Computed effects of mutations in an antibody Fv against bacterial purine nucleoside phosphorylase

The target is purine nucleoside phosphorylase from bacteria, and the binder is an antibody Fv made of a VH and a VL chain, each numbered sequentially from its first residue.

Target sequence: MIFDFSDKINQNGLKLIFSNAEESSILTKKSIVSMVQTHSTNIEMVNNKKLAYSNVDGIFSCNKNYALQVKTADCLPIFFVHEHENIFGVIHAGWKGLKNGIISKSSNLLKNHINDFNEITAFIGPSISQKNYEVKNEFIDYFGNKFIDKVEDKFFCNLKGVASSQLQKIGVKNIIDCNQCTYENNNYHSYRRNKTSKRMTGLIYYE

Starting binder sequence: VH: EVQLVESGGVLVKPGGSLKLSCAASGFTFSRYNMSWVRQTPEKRLEWVATIKSKRSPTYYTDDVKGRFTVSRDNARNNLFLQMSHLRSEDTGIYYCSRLNPGGILEFWGRGTTLTVSS VL: DIQMTQSPTSLSVSVGETVTITCRISENVGLFLAWYQQKEGKSPQLLVYAADILEDGVPSRFSGSGSGTQYSLKINSLQSEDFGNYYCQHYYKYPWTFGGGTKVEIK

Folding the sequences together gives this model.
């Protein structure tokens, strides 16, 4: 099943899709750049000839001939596009990456290519919603009370809210949430729902 | 070291014209968006204009639209504010400022004083 | 235009006291809020951006907080060099607007 979010970003020729199939070669004819994601804050600029990056949770490209891939099952896939400059990217942001500064680190890379972050659009893809993301109380120390709901003796973290706040702090104003919960919609793979080893495949590319 | 030095502020009669300059040094001027901010005699701060690093687009506060033009010379590292139809309400200290990529007025010049009075 | 209301308009305080300045805003500006300090005879200087991030070189006794429509600047254990004017400013959308200022005087 393919979930097409391309119309959520007003960019000519841009494709932004998710699939519950793990084999991404059937989703596009473009050369696919992939990551072995480890919940790190490691981010790479795609270079010619390298299509796979180990121990990397974010990839950016100045070359529109590549498709950029992310794998998720509840963690946030965050896509970056620019209105004018030839740069786009994706990061995999779980609670560890958010706590340890993957969004701030993305800003440091982007500053080398972009002089005005008002021209960036960030898109938060399918991920776990707050009401389904039960956490322990130490998340208050990680992210503050603003992003934690206490319901009876349980705590629920708004990871999308954390990411949106961090994106605003680096200066990104155009933030789009697809409003899809991977836990609630059974067509998405969700680790929290059933401990699956299966992953959603997210792709961003220009046709 | 980032340096921003404004000049050209003088006494002008109402209806007059004046061009302010801002000389920039210590950074790659052509890579940064720039703004003009003024401070009234009552110490209020008012954003006046912003110009993108590539000279356009430009943005203005409503009070100055049609009267003020912001421009820049990237080869000579200068920012300009051309002002016409000056009013007593335009009296103040005019600062130029360098914006960071997030749109923050990160560095400010020393200011130049414009007085519009009969 | 986004209206910004700063309070108080002035404060008279002793060294070592804690000061809080509030900025109320007519609409939600998210985290696109900055604070500036202006000492007598000087140009404004950035203190805080993104509501709560200190500019490099700003002493840790300063802190920003808030989101949406209400923001605060706090000065813990005020020092003699902290007197002057303080301004909030949003950079959410054009036109950018400033608060009316808060004059902090040493008692």
């Amino acid at each position: 099943m393919i979930f097409d979010f391309s119309d959520k970003i007003n960019q000519n020729g841009l494709k932004l899709i998710f699939s519950n199939a793990e084999e991404s070669s059937i989703l596009t004819k473009k050369s696919i750049v992939s990551m072995v994601q480890t919940h790190s804050t490691n981010i790479e600029m795609v270079n010619n000839k390298k299509l796979a990056y180990s121990n990397v949770d974010g990839i950016f490209s100045c070359n529109k001939n590549y498709a950029l891939q992310v794998k998720t099952a509840d963690c946030l896939p965050i896509f970056f596009v620019h209105e004018h400059e030839n740069i786009f990217g994706v990061i995999h942001a779980g609670w560890k990456g958010l706590k340890n500064g993957i969004i701030s680190k993305s800003s440091n890379l982007l500053k080398n290519h972009i002089n005005d972050f008002n021209e960036i659009t960030a898109f938060i893809g399918p991920s776990i919603s707050q009401k389904n993301y039960e956490v322990k109380n130490e998340f208050i120390d990680y992210f503050g009370n603003k992003f934690i709901d206490k319901v009876e003796d349980k705590f629920f973290c708004n990871l999308k809210g954390v990411a949106s706040s961090q994106l605003q702090k680096i200066g990104v104003k155009n933030i789009i949430d697809c409003n899809q919960c991977t836990y609630e919609n059974n067509n998405y793979h969700s680790y929290r729902r059933n401990k699956t080893s299966k992953r959603m495949t997210g792709l961003i590319y220009y046709e | 070291e980032v340096q921003l030095v404004e000049s050209g502020g003088v006494l002008v009669k109402p209806g007059g014209s004046l061009k302010l300059s801002c000389a920039a040094s210590g950074f790659t001027f052509s890579r940064y968006n720039m703004s003009w901010v003024r401070q009234t005699p009552e110490k209020r701060l008012e954003w006046v204009a912003t110009i993108k690093s590539k000279r356009s687009p430009t943005y203005y506060t409503d009070d100055v639209k049609g009267r003020f033009t912001v421009s820049r010379d990237n080869a000579r590292n200068n920012l300009f504010l051309q002002m016409s139809h000056l009013r007593s309400e335009d009296t103040g200290i005019y600062y130029c400022s360098r914006l960071n990529p997030g749109g923050i007025l990160e560095f400010w010049g020393r200011g130049t004083t414009l007085t519009v009075s009969s | 235009d986004i209206q910004m209301t700063q309070s108080p308009t002035s404060l008279s305080v002793s060294v070592g006291e804690t000061v809080t300045i509030t900025c109320r805003i007519s609409e939600n500006v998210g985290l696109f809020l900055a604070w500036y300090q202006q000492k007598e005879g000087k140009s404004p200087q950035l203190l805080v951006y993104a509501a709560d991030i200190l500019e490099d070189g700003v002493p840790s006794r300063f802190s920003g907080s808030g989101s949406g429509t209400q923001y605060s600047l706090k000065i813990n254990s005020l020092q003699s060099e902290d007197f002057g004017n303080y301004y909030c400013q949003h950079y959410y959308k054009y036109p950018w607007t400033f608060g009316g200022g808060t004059k902090v005087e040493i008692k």

Structures and binding effects alike are model predictions here, not measurements, and experiments could show something different.

The first design carries the VL mutation E55A. E55 sits in CDR-L2 and makes no steady contact with the target. If we introduce E55A, what we will see is tighter predicted binding, so the mutation is kept. A55 makes no steady contact either. The mutation removes a negative charge and most of the side chain, but the contacts do not explain the gain.

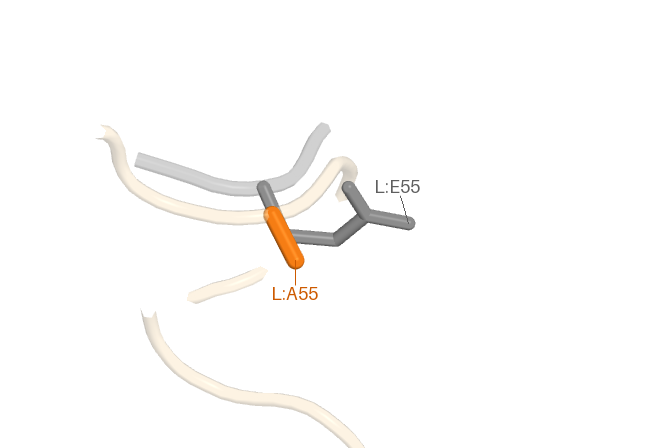
Close-up of VL E55A, with the old side chain in gray and the new one in orange; no target residue is close enough to be drawn. In every panel, a dashed line is a polar contact in that particular model; the description keeps to bonds found in a majority of the models.

The next design places Y91R in CDR-L3 of VL. The backbone of Y91 hydrogen-bonds to the target's K173. Swapping in Y91R is predicted to leave the binder a weaker binder of the target, and the best design so far stays unchanged. R91 has no steady target contact, although the neighboring VL Y92 now packs against K173. A likely reason is charge: arginine and the target's lysine are both positive and should repel each other.

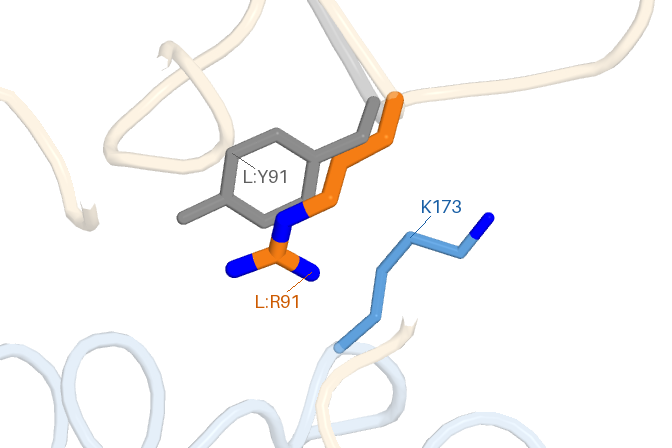
Close-up of VL Y91R beside target residue K173.

On the heavy chain, R31Q changes a CDR-H1 residue whose backbone hydrogen-bonds to the target's N115. In terms of predicted binding, R31Q is neither a gain nor a loss relative to the best design so far, and it is not carried forward. Q31 keeps the same backbone hydrogen bond. Since that bond does not depend on the side chain, losing arginine's charge probably costs little here.

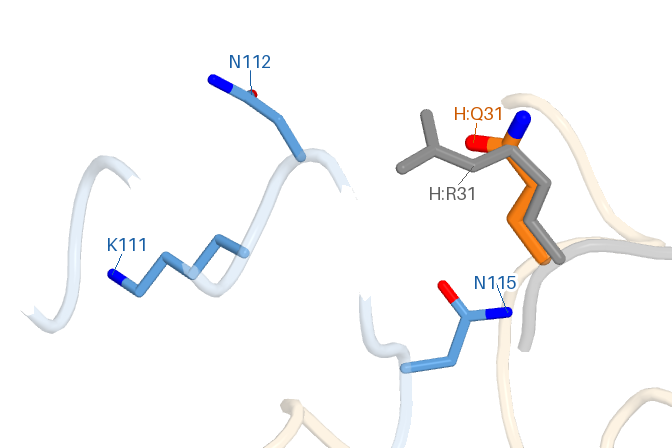
Close-up of VH R31Q, with target residues K111, N112 and N115.

R31G tests the same VH position, again starting from the arginine and its backbone hydrogen bond to the target's N115. It seems that R31G, when placed in the best design so far, is inconsequential for predicted binding, and R31 is retained. G31 still makes the backbone hydrogen bond. Even with the side chain removed altogether the result holds, which suggests that the arginine side chain adds little.

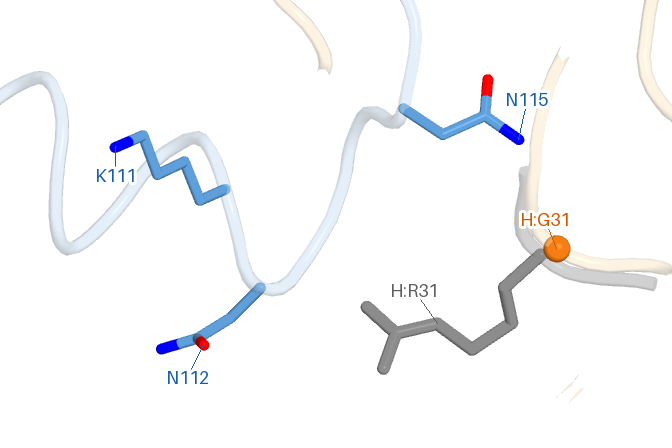
Close-up of VH R31G, with target residues K111, N112 and N115.

R31Y puts a large aromatic residue at this VH position in place of the arginine. R31Y in the binder is expected to leave affinity for the target intact, and it too is set aside. Y31 keeps the backbone hydrogen bond to the target's N115 and packs against that residue, while its side chain hydrogen-bonds to the backbone of the target's K111 and I114. These added contacts bring no predicted gain, and the model does not show why.

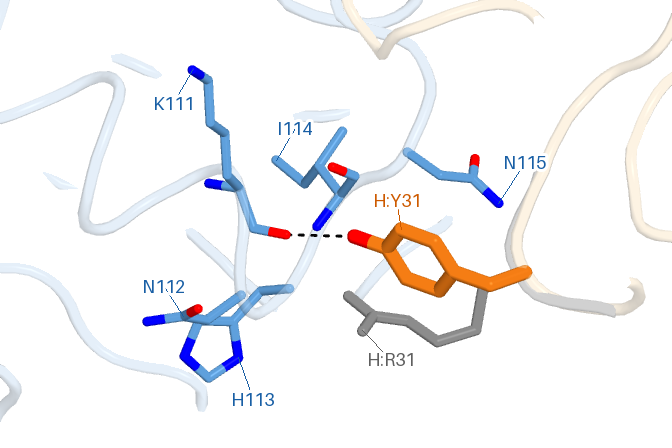
Close-up of VH R31Y, with target residues K111, N112, H113, I114 and N115.

The next design changes CDR-L1 of VL with F32H. F32 packs its aromatic ring against the target's Q168, G171 and K173. F32H is predicted to be strongly unfavorable for binding, and F32 stays. H32 still packs against Q168 and K173 but loses G171, and the backbone hydrogen bond from VL L31 to Q168 disappears as well. Histidine is smaller and more polar than phenylalanine, so it probably fills this contact less well.

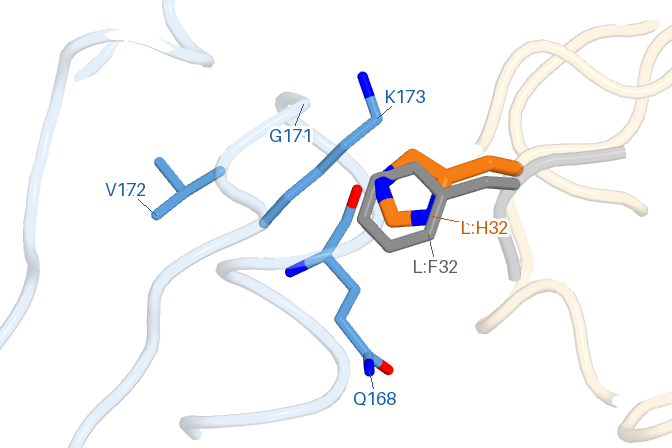
Close-up of VL F32H, with target residues Q168, G171, V172 and K173.

G30P, also in CDR-L1 of VL, replaces a glycine that only grazes the target's Q168. If we introduce G30P, what we will see is steady predicted binding, and the mutation is not adopted. P30 makes the same slight contact, but the neighboring VL L31 loses both its backbone hydrogen bond to Q168 and its packing there. Those losses carry no visible penalty, so the L31 contacts to Q168 may matter less than they appear to.

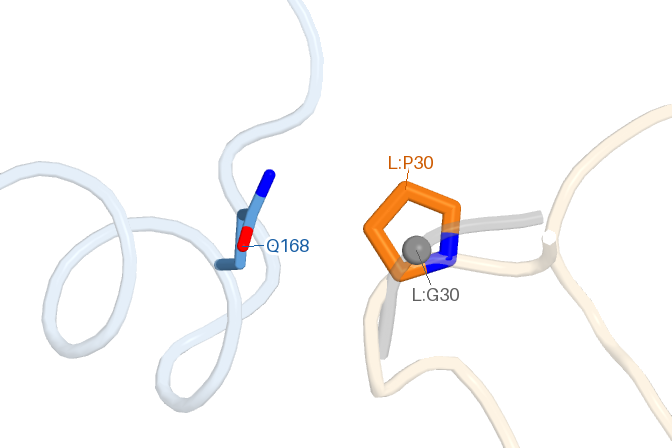
Close-up of VL G30P beside target residue Q168.

F32D returns to the VL phenylalanine that packs against the target's Q168, G171 and K173, and gives it a short, negatively charged side chain. Swapping in F32D is predicted to leave the binder a far weaker binder of the target, so the mutation is rejected. The model no longer places this design on the target with confidence, so no new contacts can be read. Aspartate lacks the ring and the nonpolar surface that the packing relies on, and a possible attraction to K173 evidently does not make up for that.

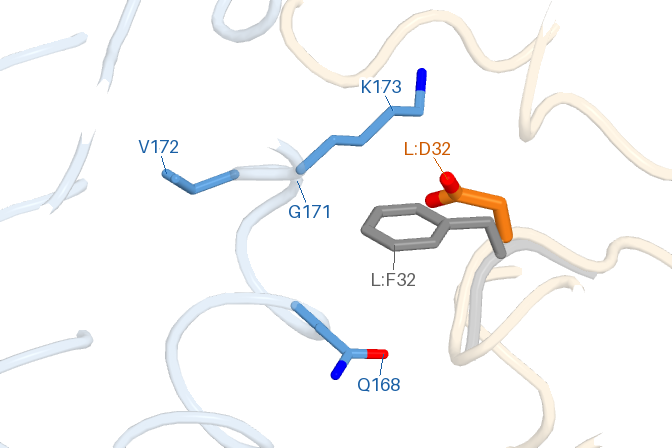
Close-up of VL F32D laid onto the earlier design's pose, with target residues Q168, G171, V172 and K173.

D52S alters CDR-L2 of VL, where D52 forms a salt bridge with the target's K169. In terms of predicted binding, D52S is a large step backward from the best design so far, and D52 is kept. The modelled complex is too uncertain to show what S52 touches. Serine is polar but uncharged, so it cannot replace the salt bridge, which is the likely reason for the drop.

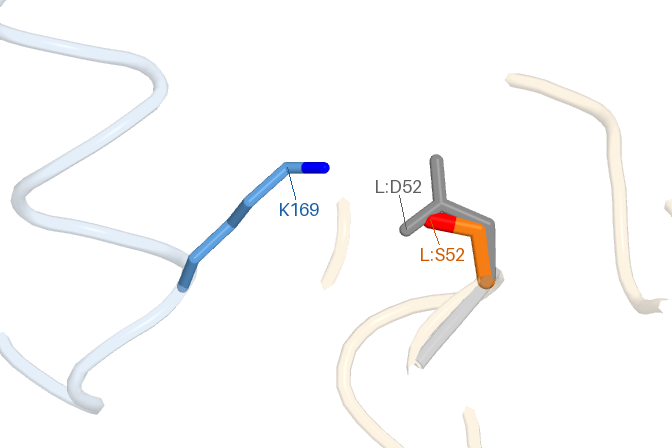
Close-up of VL D52S laid onto the earlier design's pose, with target residue K169.

F32Q offers the VL position 32 a longer side chain that is polar and uncharged, in place of the ring packed on the target's Q168, G171 and K173. It seems that F32Q, when placed in the best design so far, is strongly unfavorable to predicted binding, and it goes no further. Here again the model gives no reliable placement. Glutamine has reach but neither aromaticity nor a largely nonpolar surface, which fits the results for histidine and aspartate.

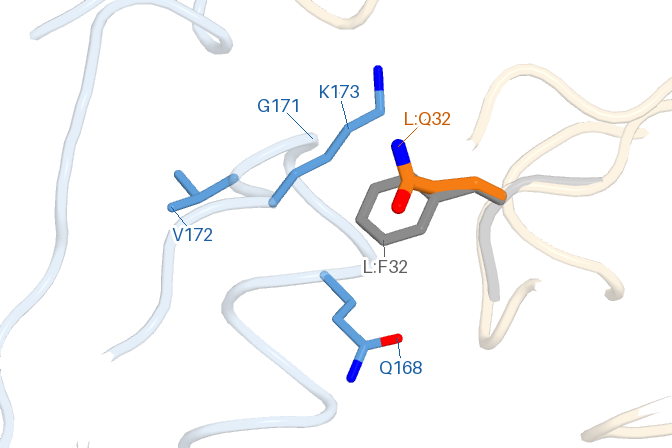
Close-up of VL F32Q laid onto the earlier design's pose, with target residues Q168, G171, V172 and K173.

Y92R moves to CDR-L3 of VL, where Y92 has only a marginal contact with the target's K173. Y92R in the binder is expected to raise affinity for the target, and it joins E55A in the best design so far. R92 makes the same marginal contact as the tyrosine did. Two positive charges near each other would not be expected to help, so the contacts leave this gain unexplained.

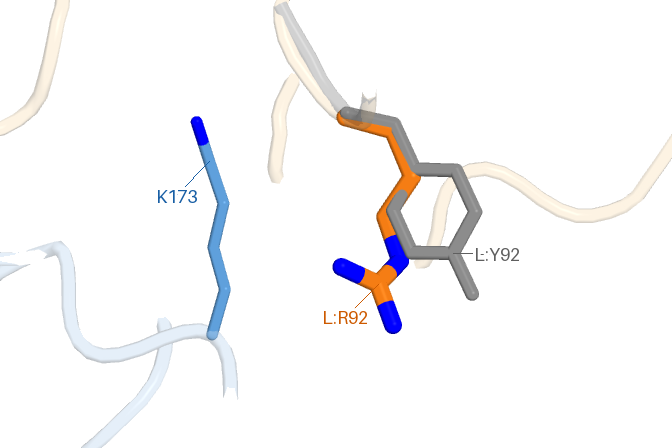
Close-up of VL Y92R beside target residue K173.

Y91L revisits the VL residue whose backbone hydrogen-bonds to the target's K173. Y91L is predicted to be strongly unfavorable for binding, and Y91 remains. L91 keeps the backbone hydrogen bond, so that bond alone does not secure the interface. Leucine lacks tyrosine's aromatic ring and hydroxyl group, and so does arginine, the other residue tried here. Losing them may be what hurts, though no side-chain contact with the target shows it directly.

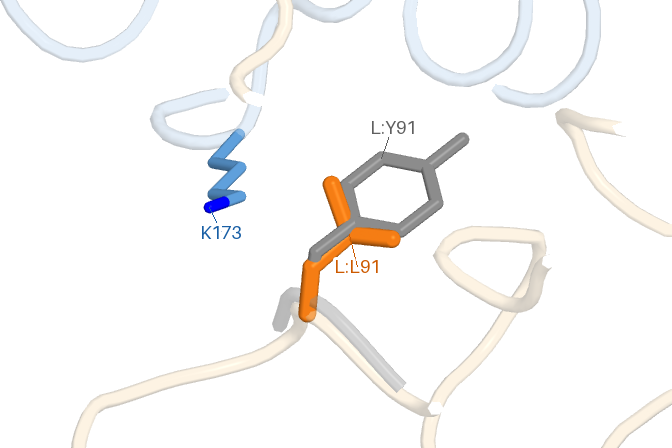
Close-up of VL Y91L beside target residue K173.

G103D changes CDR-H3 of VH, at a glycine with no steady target contact. If we introduce G103D, what we will see is tighter predicted binding, and the best design so far now includes it. D103 forms a salt bridge with the target's K173 and a hydrogen bond to its N118. There are costs: D103 lies close to the target's D116, which is also negative, and VH K52 loses its salt bridge with the target's E119. The new attraction to K173 probably outweighs them.

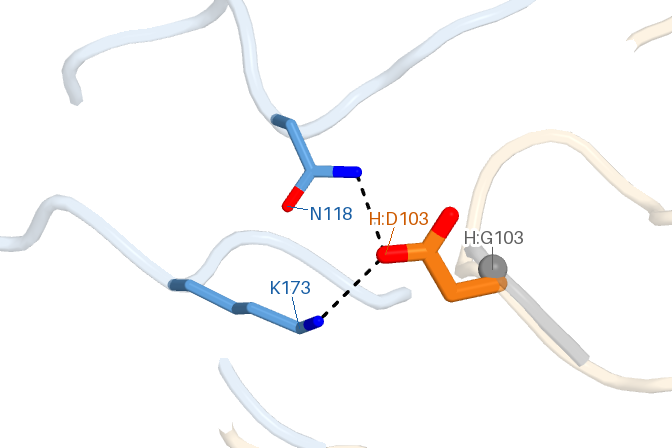
Close-up of VH G103D, with target residues N118 and K173.

R31K goes back to CDR-H1 of VH, where the backbone of R31 hydrogen-bonds to the target's N115. Swapping in R31K is predicted to leave the binder an equally good binder of the target, and the arginine is retained. K31 keeps both the positive charge and the backbone hydrogen bond. The result agrees with those for glutamine, glycine and tyrosine: the side chain here seems to matter little.

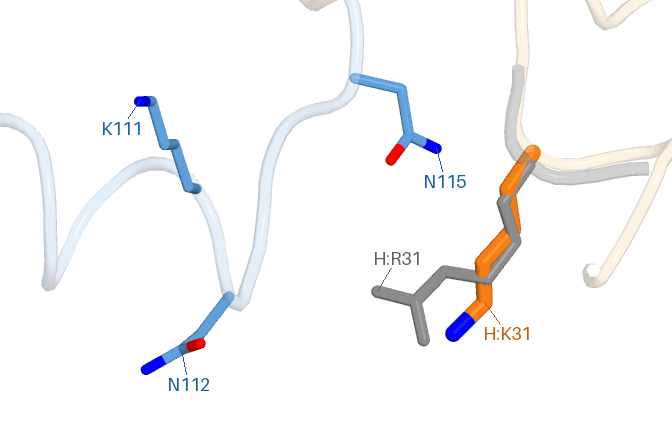
Close-up of VH R31K, with target residues K111, N112 and N115.

F32L keeps VL position 32 nonpolar but removes the ring, which in the best design so far packs against the target's Q168, G171, V172 and K173. In terms of predicted binding, F32L is a large step backward from that design, and it is not adopted. No trustworthy pose results. Leucine is nonpolar yet smaller and not aromatic, so nonpolar character alone seems insufficient.

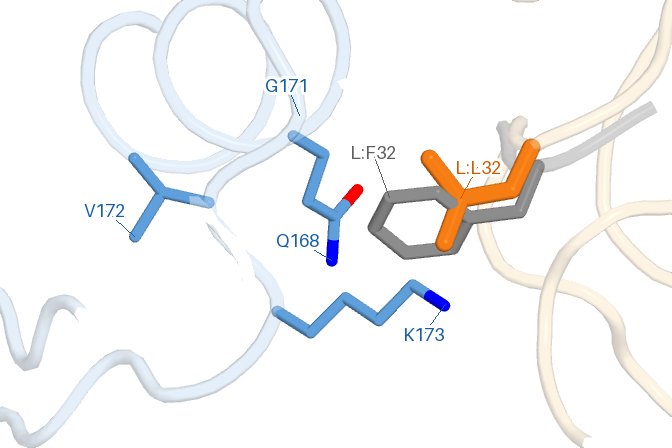
Close-up of VL F32L, with target residues Q168, G171, V172 and K173.

K52Y affects CDR-H2 of VH, where K52 forms a salt bridge with the target's D116. It seems that K52Y, when placed in the best design so far, is strongly unfavorable to predicted binding, so K52 stays. The model cannot settle on a pose for this design. Tyrosine is large but carries no positive charge to pair with D116, which probably accounts for much of the loss.

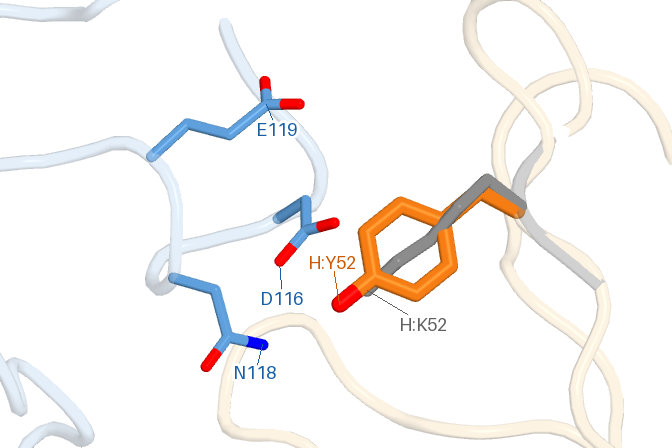
Close-up of VH K52Y laid onto the earlier design's pose, with target residues D116, N118 and E119.

The best design overall therefore carries VL E55A + VL Y92R + VH G103D, and it is predicted to bind far better than the starting design.

Final binder sequence: VH: EVQLVESGGVLVKPGGSLKLSCAASGFTFSRYNMSWVRQTPEKRLEWVATIKSKRSPTYYTDDVKGRFTVSRDNARNNLFLQMSHLRSEDTGIYYCSRLNPGDILEFWGRGTTLTVSS VL: DIQMTQSPTSLSVSVGETVTITCRISENVGLFLAWYQQKEGKSPQLLVYAADILADGVPSRFSGSGSGTQYSLKINSLQSEDFGNYYCQHYRKYPWTFGGGTKVEIK

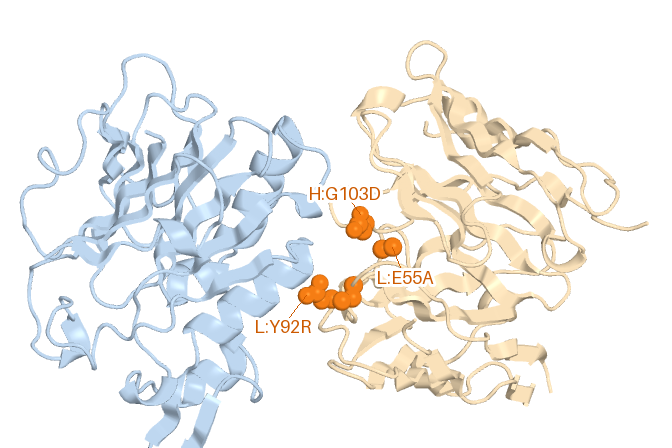
The whole final complex, with the target in pale blue, the binder in pale orange and the side chains that differ from the start as orange spheres.

Taken together, the predictions favor a binder that matches charge on both chains and keeps an aromatic residue at the center of the VL contact. VL position 32 wants phenylalanine against the target's Q168, G171, V172 and K173; histidine, aspartate, glutamine and leucine all fare far worse. VL position 52 wants a negative side chain for the target's K169, and serine is a poor substitute. VH position 52 wants a positive one for the target's D116, and tyrosine does not serve. At VH position 103, aspartate is favored for its pairing with K173, even with D116 nearby. VL position 91 is best left as tyrosine, since both arginine and leucine lower predicted binding. VH position 31 tolerates every side chain tried, probably because its contact with N115 comes from the backbone, so it offers room for change but little prospect of gain. VL E55A and Y92R are each favored on their own, but without a contact that explains why, so they are safer as specific observations than as general rules. What to avoid is replacing the ring at VL position 32 or removing a charge that pairs with the target.